# Designing a minibinder for a Pseudomonadota GTP-binding protein

The surface under study was a largely helical face of a GTP-binding protein from Pseudomonadota, where aromatic and aliphatic side chains lay among polar and charged ones. An 87-residue helical minibinder covered it. Every structure and outcome here came from structure prediction, and binding was never measured.

Target sequence: MIEKHDLHHEFPEHYDRIHELKISNSHFAHLFEEYHSVNREILRIEEGVENTTDEYLEELKKKRLLLKDKLYGIITNT

Starting binder: SEEEIKKEARESFIATAKELLELMKKYKDDPEKRKKYAQQLIDAIAVFLDVVFGLDPQYTKDIFKESPEEEVVEFARFLVEALEKQQ

Each step made substitutions in the incumbent, the best design up to that point. Residues belong to the binder unless marked as the target's.

## The target's C-terminal region

Step 1, F78Q+A82F, reduced predicted binding. In helix 4, F78 had lain against target K68, L71, Y72 and I75, and A82 against target Y72 and I75. The variant could not be placed reliably, perhaps through lost nonpolar surface at 78 or crowding at 82.

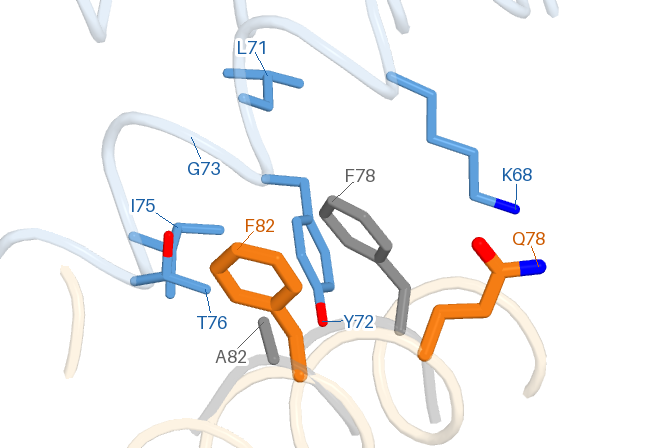
F78Q+A82F overlaid on the earlier pose near target K68, L71, Y72 and I75, with old side chains gray, new ones orange and target residues blue. Only one of the repeated predictions is pictured each time, with dashes for its possible hydrogen bonds; the text goes by what most predictions agree on, which may be fewer bonds.

Step 2, R10Y+E66I, gave a poorer predicted binder. R10 in helix 1 had only grazed target T78, and E66 in helix 3 target R40. Such light contacts did little to explain why the pose became uncertain.

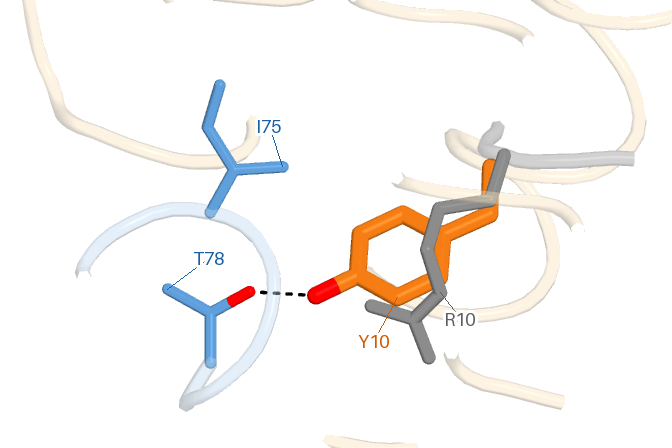
R10Y beside target I75 and T78.

In step 3, F64E+F78R was predicted to be very damaging. F64 in helix 3 had rested on target F32, and F78 on the patch around target Y72. Both rings became charged side chains, and no dependable pose remained. Burying glutamate against an aromatic ring was one plausible cost.

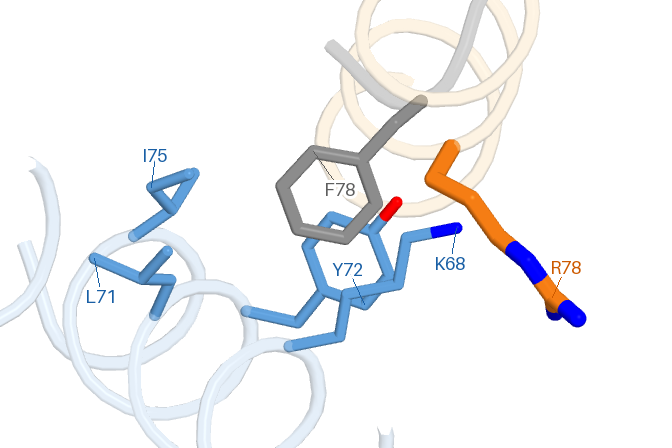
F78R with target K68, L71, Y72 and I75.

Step 4, I5E+F53V, improved predicted binding and became the incumbent. Position 5 made no lasting target contact in either form. In helix 2, F53 had reached target F28, I74, I75 and T78, whereas valine kept only F28. Target I75 gained F48 as a partner and lost F78, A82 and L83. The smaller side chain may have let the binder settle differently, though its effect was not isolated.

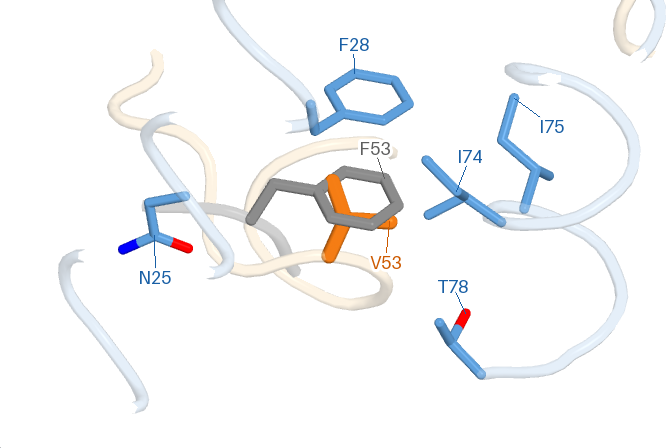
F53V among target N25, F28, I74, I75 and T78.

## Target F28, F32 and Y72

Step 5, L49Y+E66D, sharply reduced predicted binding and left the pose unresolved. L49 in helix 2 had fitted against target F28 and F32, a greasy site possibly unsuited to tyrosine's bulk and hydroxyl. E66, shortened at the same time, had merely brushed target R40.

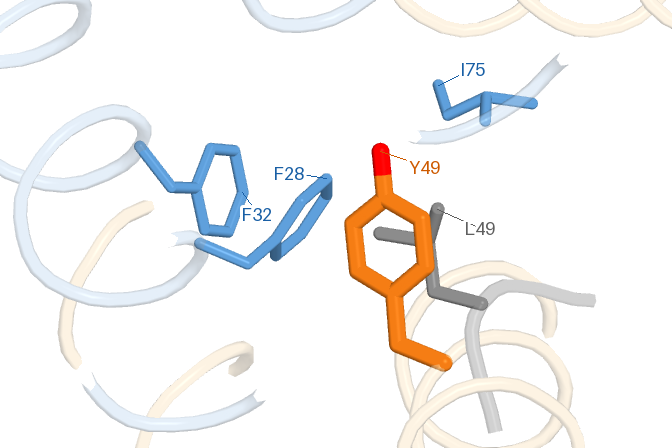
L49Y near target F28, F32 and I75.

L55A+Y59M, in step 6, was a much poorer predicted binder, with no reliable placement. Loop residue L55 had covered target F28, A29 and F32, while Y59 in helix 3 had hydrogen-bonded to target E33 and the backbone of target A29. Alanine offered less nonpolar cover, and methionine had no hydroxyl to make those bonds.

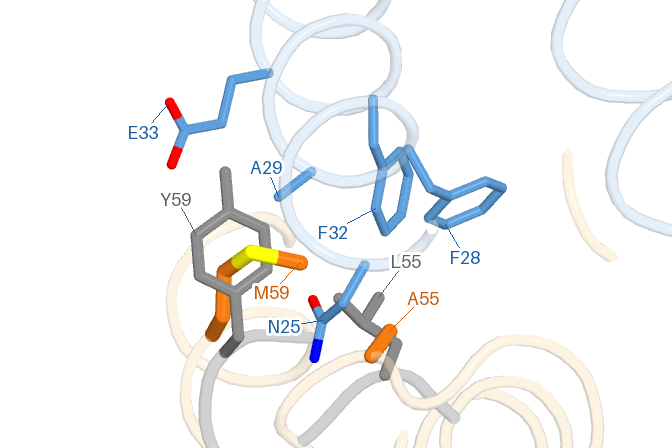
L55A+Y59M with target F28, A29, F32 and E33.

Step 7, Y59I+F78R, was predicted to improve binding greatly, and both substitutions were carried forward. I59 gave up the tyrosine's hydrogen bonds and only skimmed target F32 and E33. R78 kept target Y72 but left target K68 and L71. Elsewhere, L49 and V53 reached target I75, and E66 replaced E71 in hydrogen-bonding to target H36.

The gain may have come from this rearrangement, with arginine suiting the tyrosine ring beside it. Since neither Y59's bonds nor F78's ring proved essential, suspicion fell on L55A in step 6 and F64E in step 3.

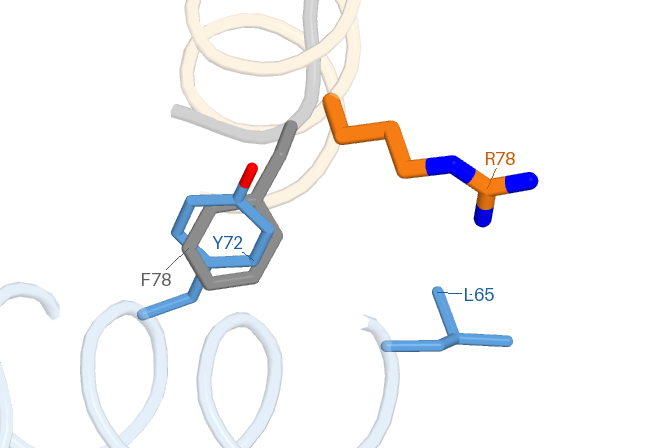
F78R near target L65 and Y72, with the old binder overlaid on the new pose.

## Where helices 3 and 4 meet the target

Step 8, F75P+L83F, was predicted to impair binding severely. F75 had nestled among target F32, Y35, K68 and Y72, with a backbone hydrogen bond to the last. L83 had hardly reached target I75 and T76. Proline removed a central ring and probably distorted helix 4, which could explain the lack of a credible pose.

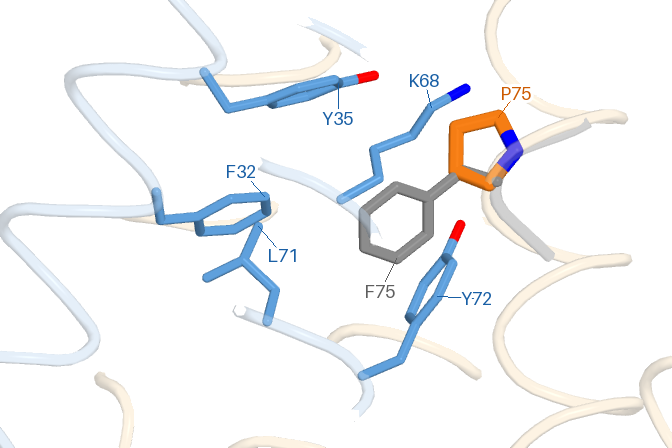
F75P overlaid on the earlier pose, among target F32, Y35, K68, L71 and Y72.

Predicted binding fell steeply with F64S+E74M in step 9. Serine lost the contact F64 had made with target F32, and methionine lost E74's faint contacts with target K68 and Y72. The hydrogen bonds from E66 to target H36 and from E71 to target Y35 also disappeared, although E71 picked up target H36. Losing the ring seemed the likelier cause.

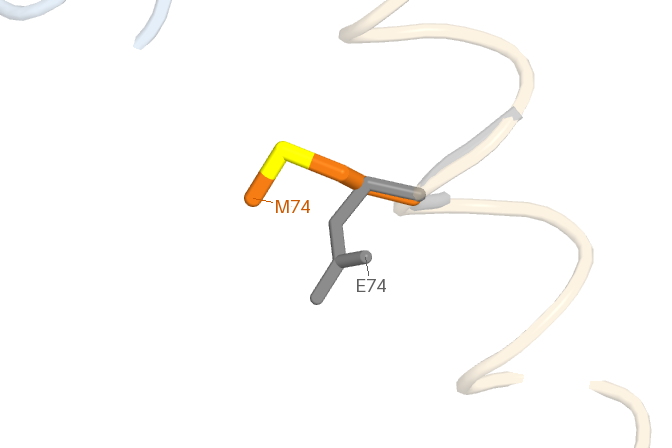
E74M, with the old binder overlaid on the new pose and no target residue near enough to draw.

Step 10, E66D+E71Q, made a far poorer predicted binder whose pose was uncertain. E66 had formed a salt bridge with target R40 and a hydrogen bond with target H36. E71 had paired with target R64 and K68 and hydrogen-bonded to target Y35. Aspartate kept the charge but shortened the reach, and glutamine kept the reach without the charge, so this basic surface may have needed both properties.

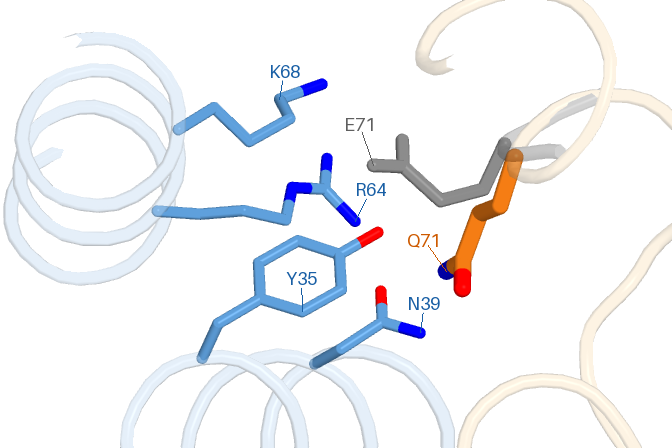
E71Q overlaid on the earlier pose, near target Y35, N39, R64 and K68.

In step 11, I63Y+L79V strongly reduced predicted binding, and no convincing complex emerged. I63 had sat against target F32 and H36, and L79 against target Y72 and I75. Tyrosine may have overfilled the first site, while valine, shorter and less favorable in helices, may have underfilled the second.

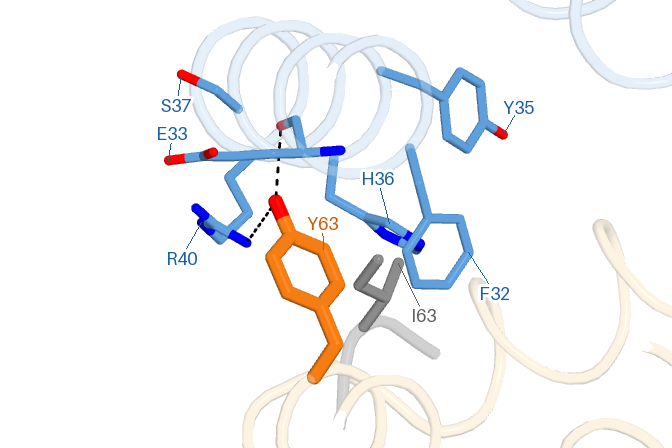
I63Y near target F32, Y35, H36 and R40.

Step 12, L55V+E71Y, was predicted to be highly damaging and again gave no trustworthy pose. Valine shortened the side chain that had spanned target F28, A29 and F32, and tyrosine removed the charge facing target R64 and K68. Either could have been responsible.

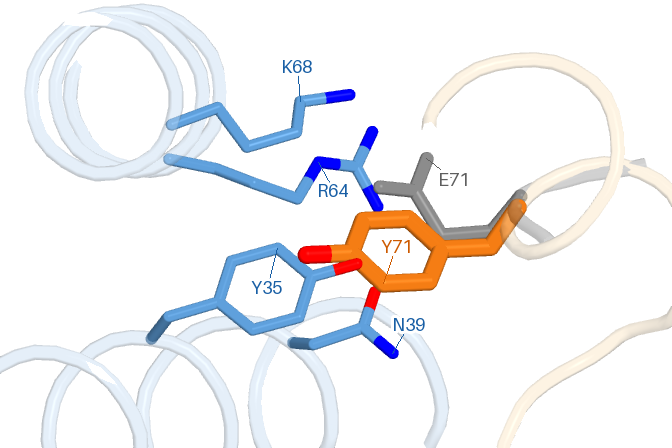
E71Y overlaid on the earlier pose, with target Y35, N39, R64 and K68.

## The aromatic patch and its margins

S12Q+I45L+I59Y, in step 13, was a better predicted binder and took over as incumbent. Positions 12 and 45 had no steady target contact before or after. The restored tyrosine lay against target F32 and hydrogen-bonded to target E33, both of which isoleucine had only skimmed. F75 also gained target L71, while L49 lost target F32. Tyrosine offered the most direct explanation, hinting that R78 had driven step 7, but neither substitution was tested alone.

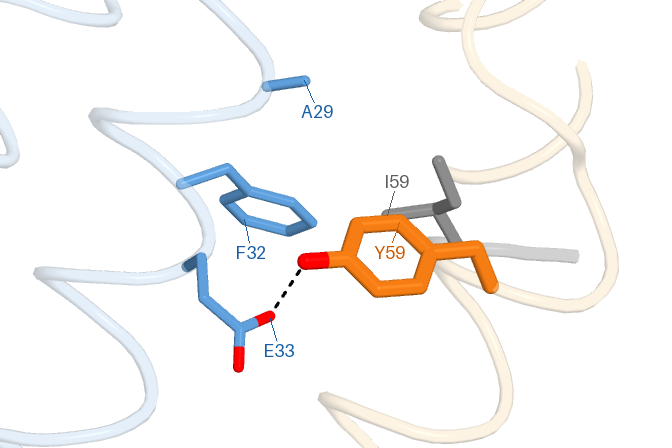
I59Y beside target A29, F32 and E33.

Step 14, F64M+R78G, greatly reduced predicted binding. Methionine kept target F32 and added target H36. R78 had lain along target L65 and Y72, despite the like charge of target K68 nearby, whereas glycine scarcely met target Y72. The E66 hydrogen bond to target H36 was also lost. Glycine probably cost packing and helix stability, though methionine may have contributed.

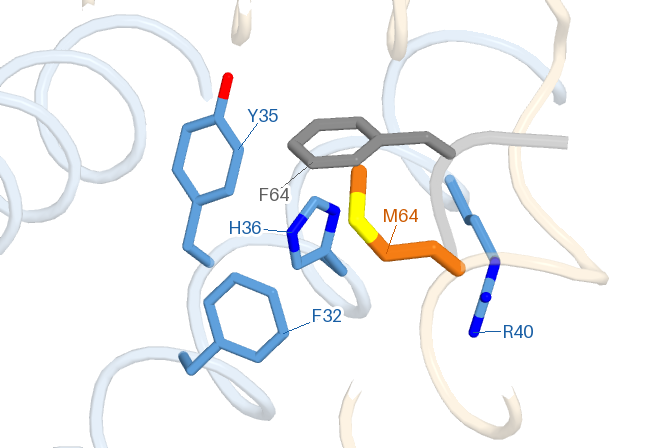
F64M with target F32, Y35, H36 and R40.

Step 15, F48Y+A82N, was predicted to impair binding. Position 48 still met target I75, and position 82 target Y72, but both were now more polar. R10 lost its hydrogen bond to the target T78 backbone, F75 lost target L71, and R78 lost target L65, suggesting a looser fit.

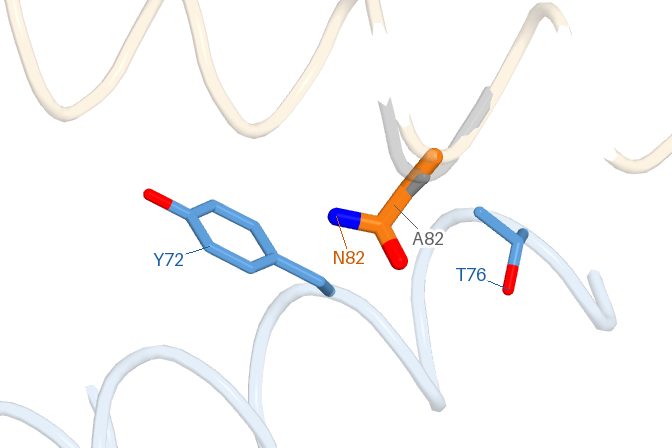
A82N next to target Y72 and T76.

With V53F+I63L+E71D in step 16, predicted binding was much reduced and the pose was indeterminate. V53 had touched target F28 and T78 and made a backbone hydrogen bond to target N25. Phenylalanine added bulk there, leucine reshaped the contact with target F32 and H36, and aspartate shortened the reach toward target R64 and K68. Their effects could not be separated.

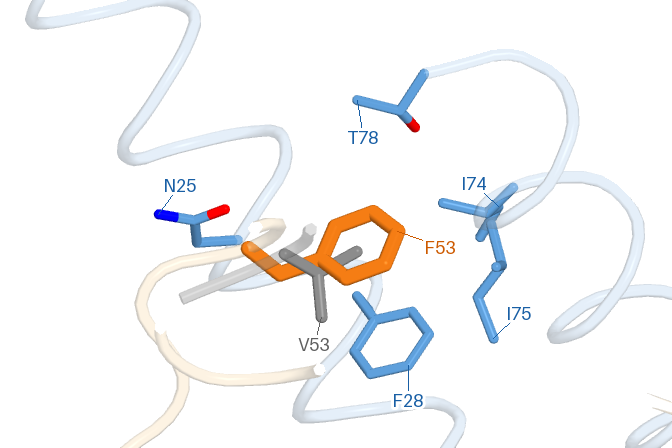
V53F near target N25, F28, I74, I75 and T78.

Step 17, Q39E+V53F+I63M, produced a far poorer predicted binder. Position 39 stayed clear of the target. F53 regained target I74 and I75 but lost the bond to target N25, and M63 added target Y35 to its contacts. Meanwhile L49 lost target I75, E71 its packing against target Y35, and K6 target T78. The longer side chains may have displaced their neighbors, consistent with step 4.

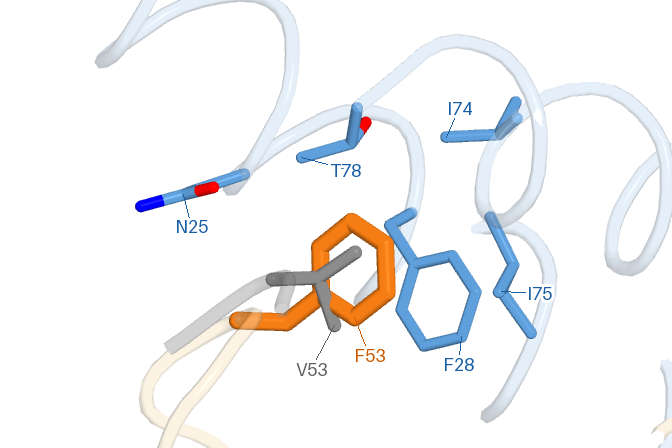
V53F against target F28, I74, I75 and T78, with target N25 also drawn.

## What this target wants from a binder

The best design came from step 13 and carried I5E+S12Q+I45L+F53V+F78R. It was a far better predicted binder than the start, with a confidently modelled interface.

Its sequence: SEEEEKKEAREQFIATAKELLELMKKYKDDPEKRKKYAQQLIDALAVFLDVVVGLDPQYTKDIFKESPEEEVVEFARRLVEALEKQQ

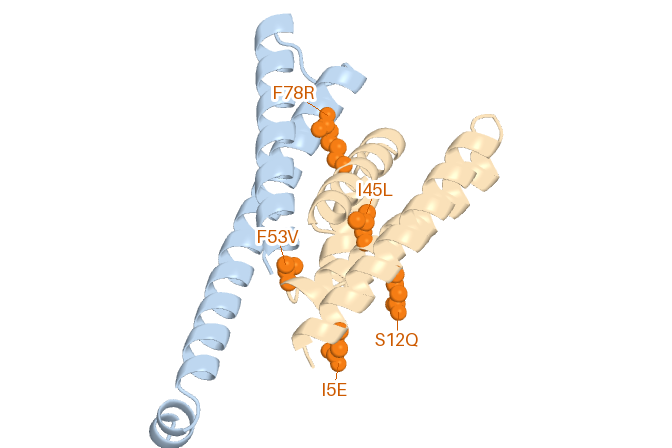
The final complex, with the target pale blue, the binder pale orange and side chains differing from the start as orange spheres.

Because substitutions always came in groups, preferences at single positions remained inferences. The predictions favored nonpolar cover over target F28 and F32, from L49, L55, I63, F64 and F75, with a compact valine at 53. They favored F48 and L79 against target I75, and a long arginine at 78 and small alanine at 82 against target Y72.

Around that core, they favored tyrosine at 59 for target E33, and glutamates at 66, facing target H36 and R40, and at 71, facing target Y35, R64 and K68. R10 bonded to the backbone at the target's C-terminal end.

They argued against shortening or neutralizing those glutamates, trimming L55, replacing F64, reshaping I63, restoring bulk at 53, and putting proline or glycine into helix 4. Extra contacts at a substituted position did not guarantee better predicted binding, so the fit of the whole interface was the better guide.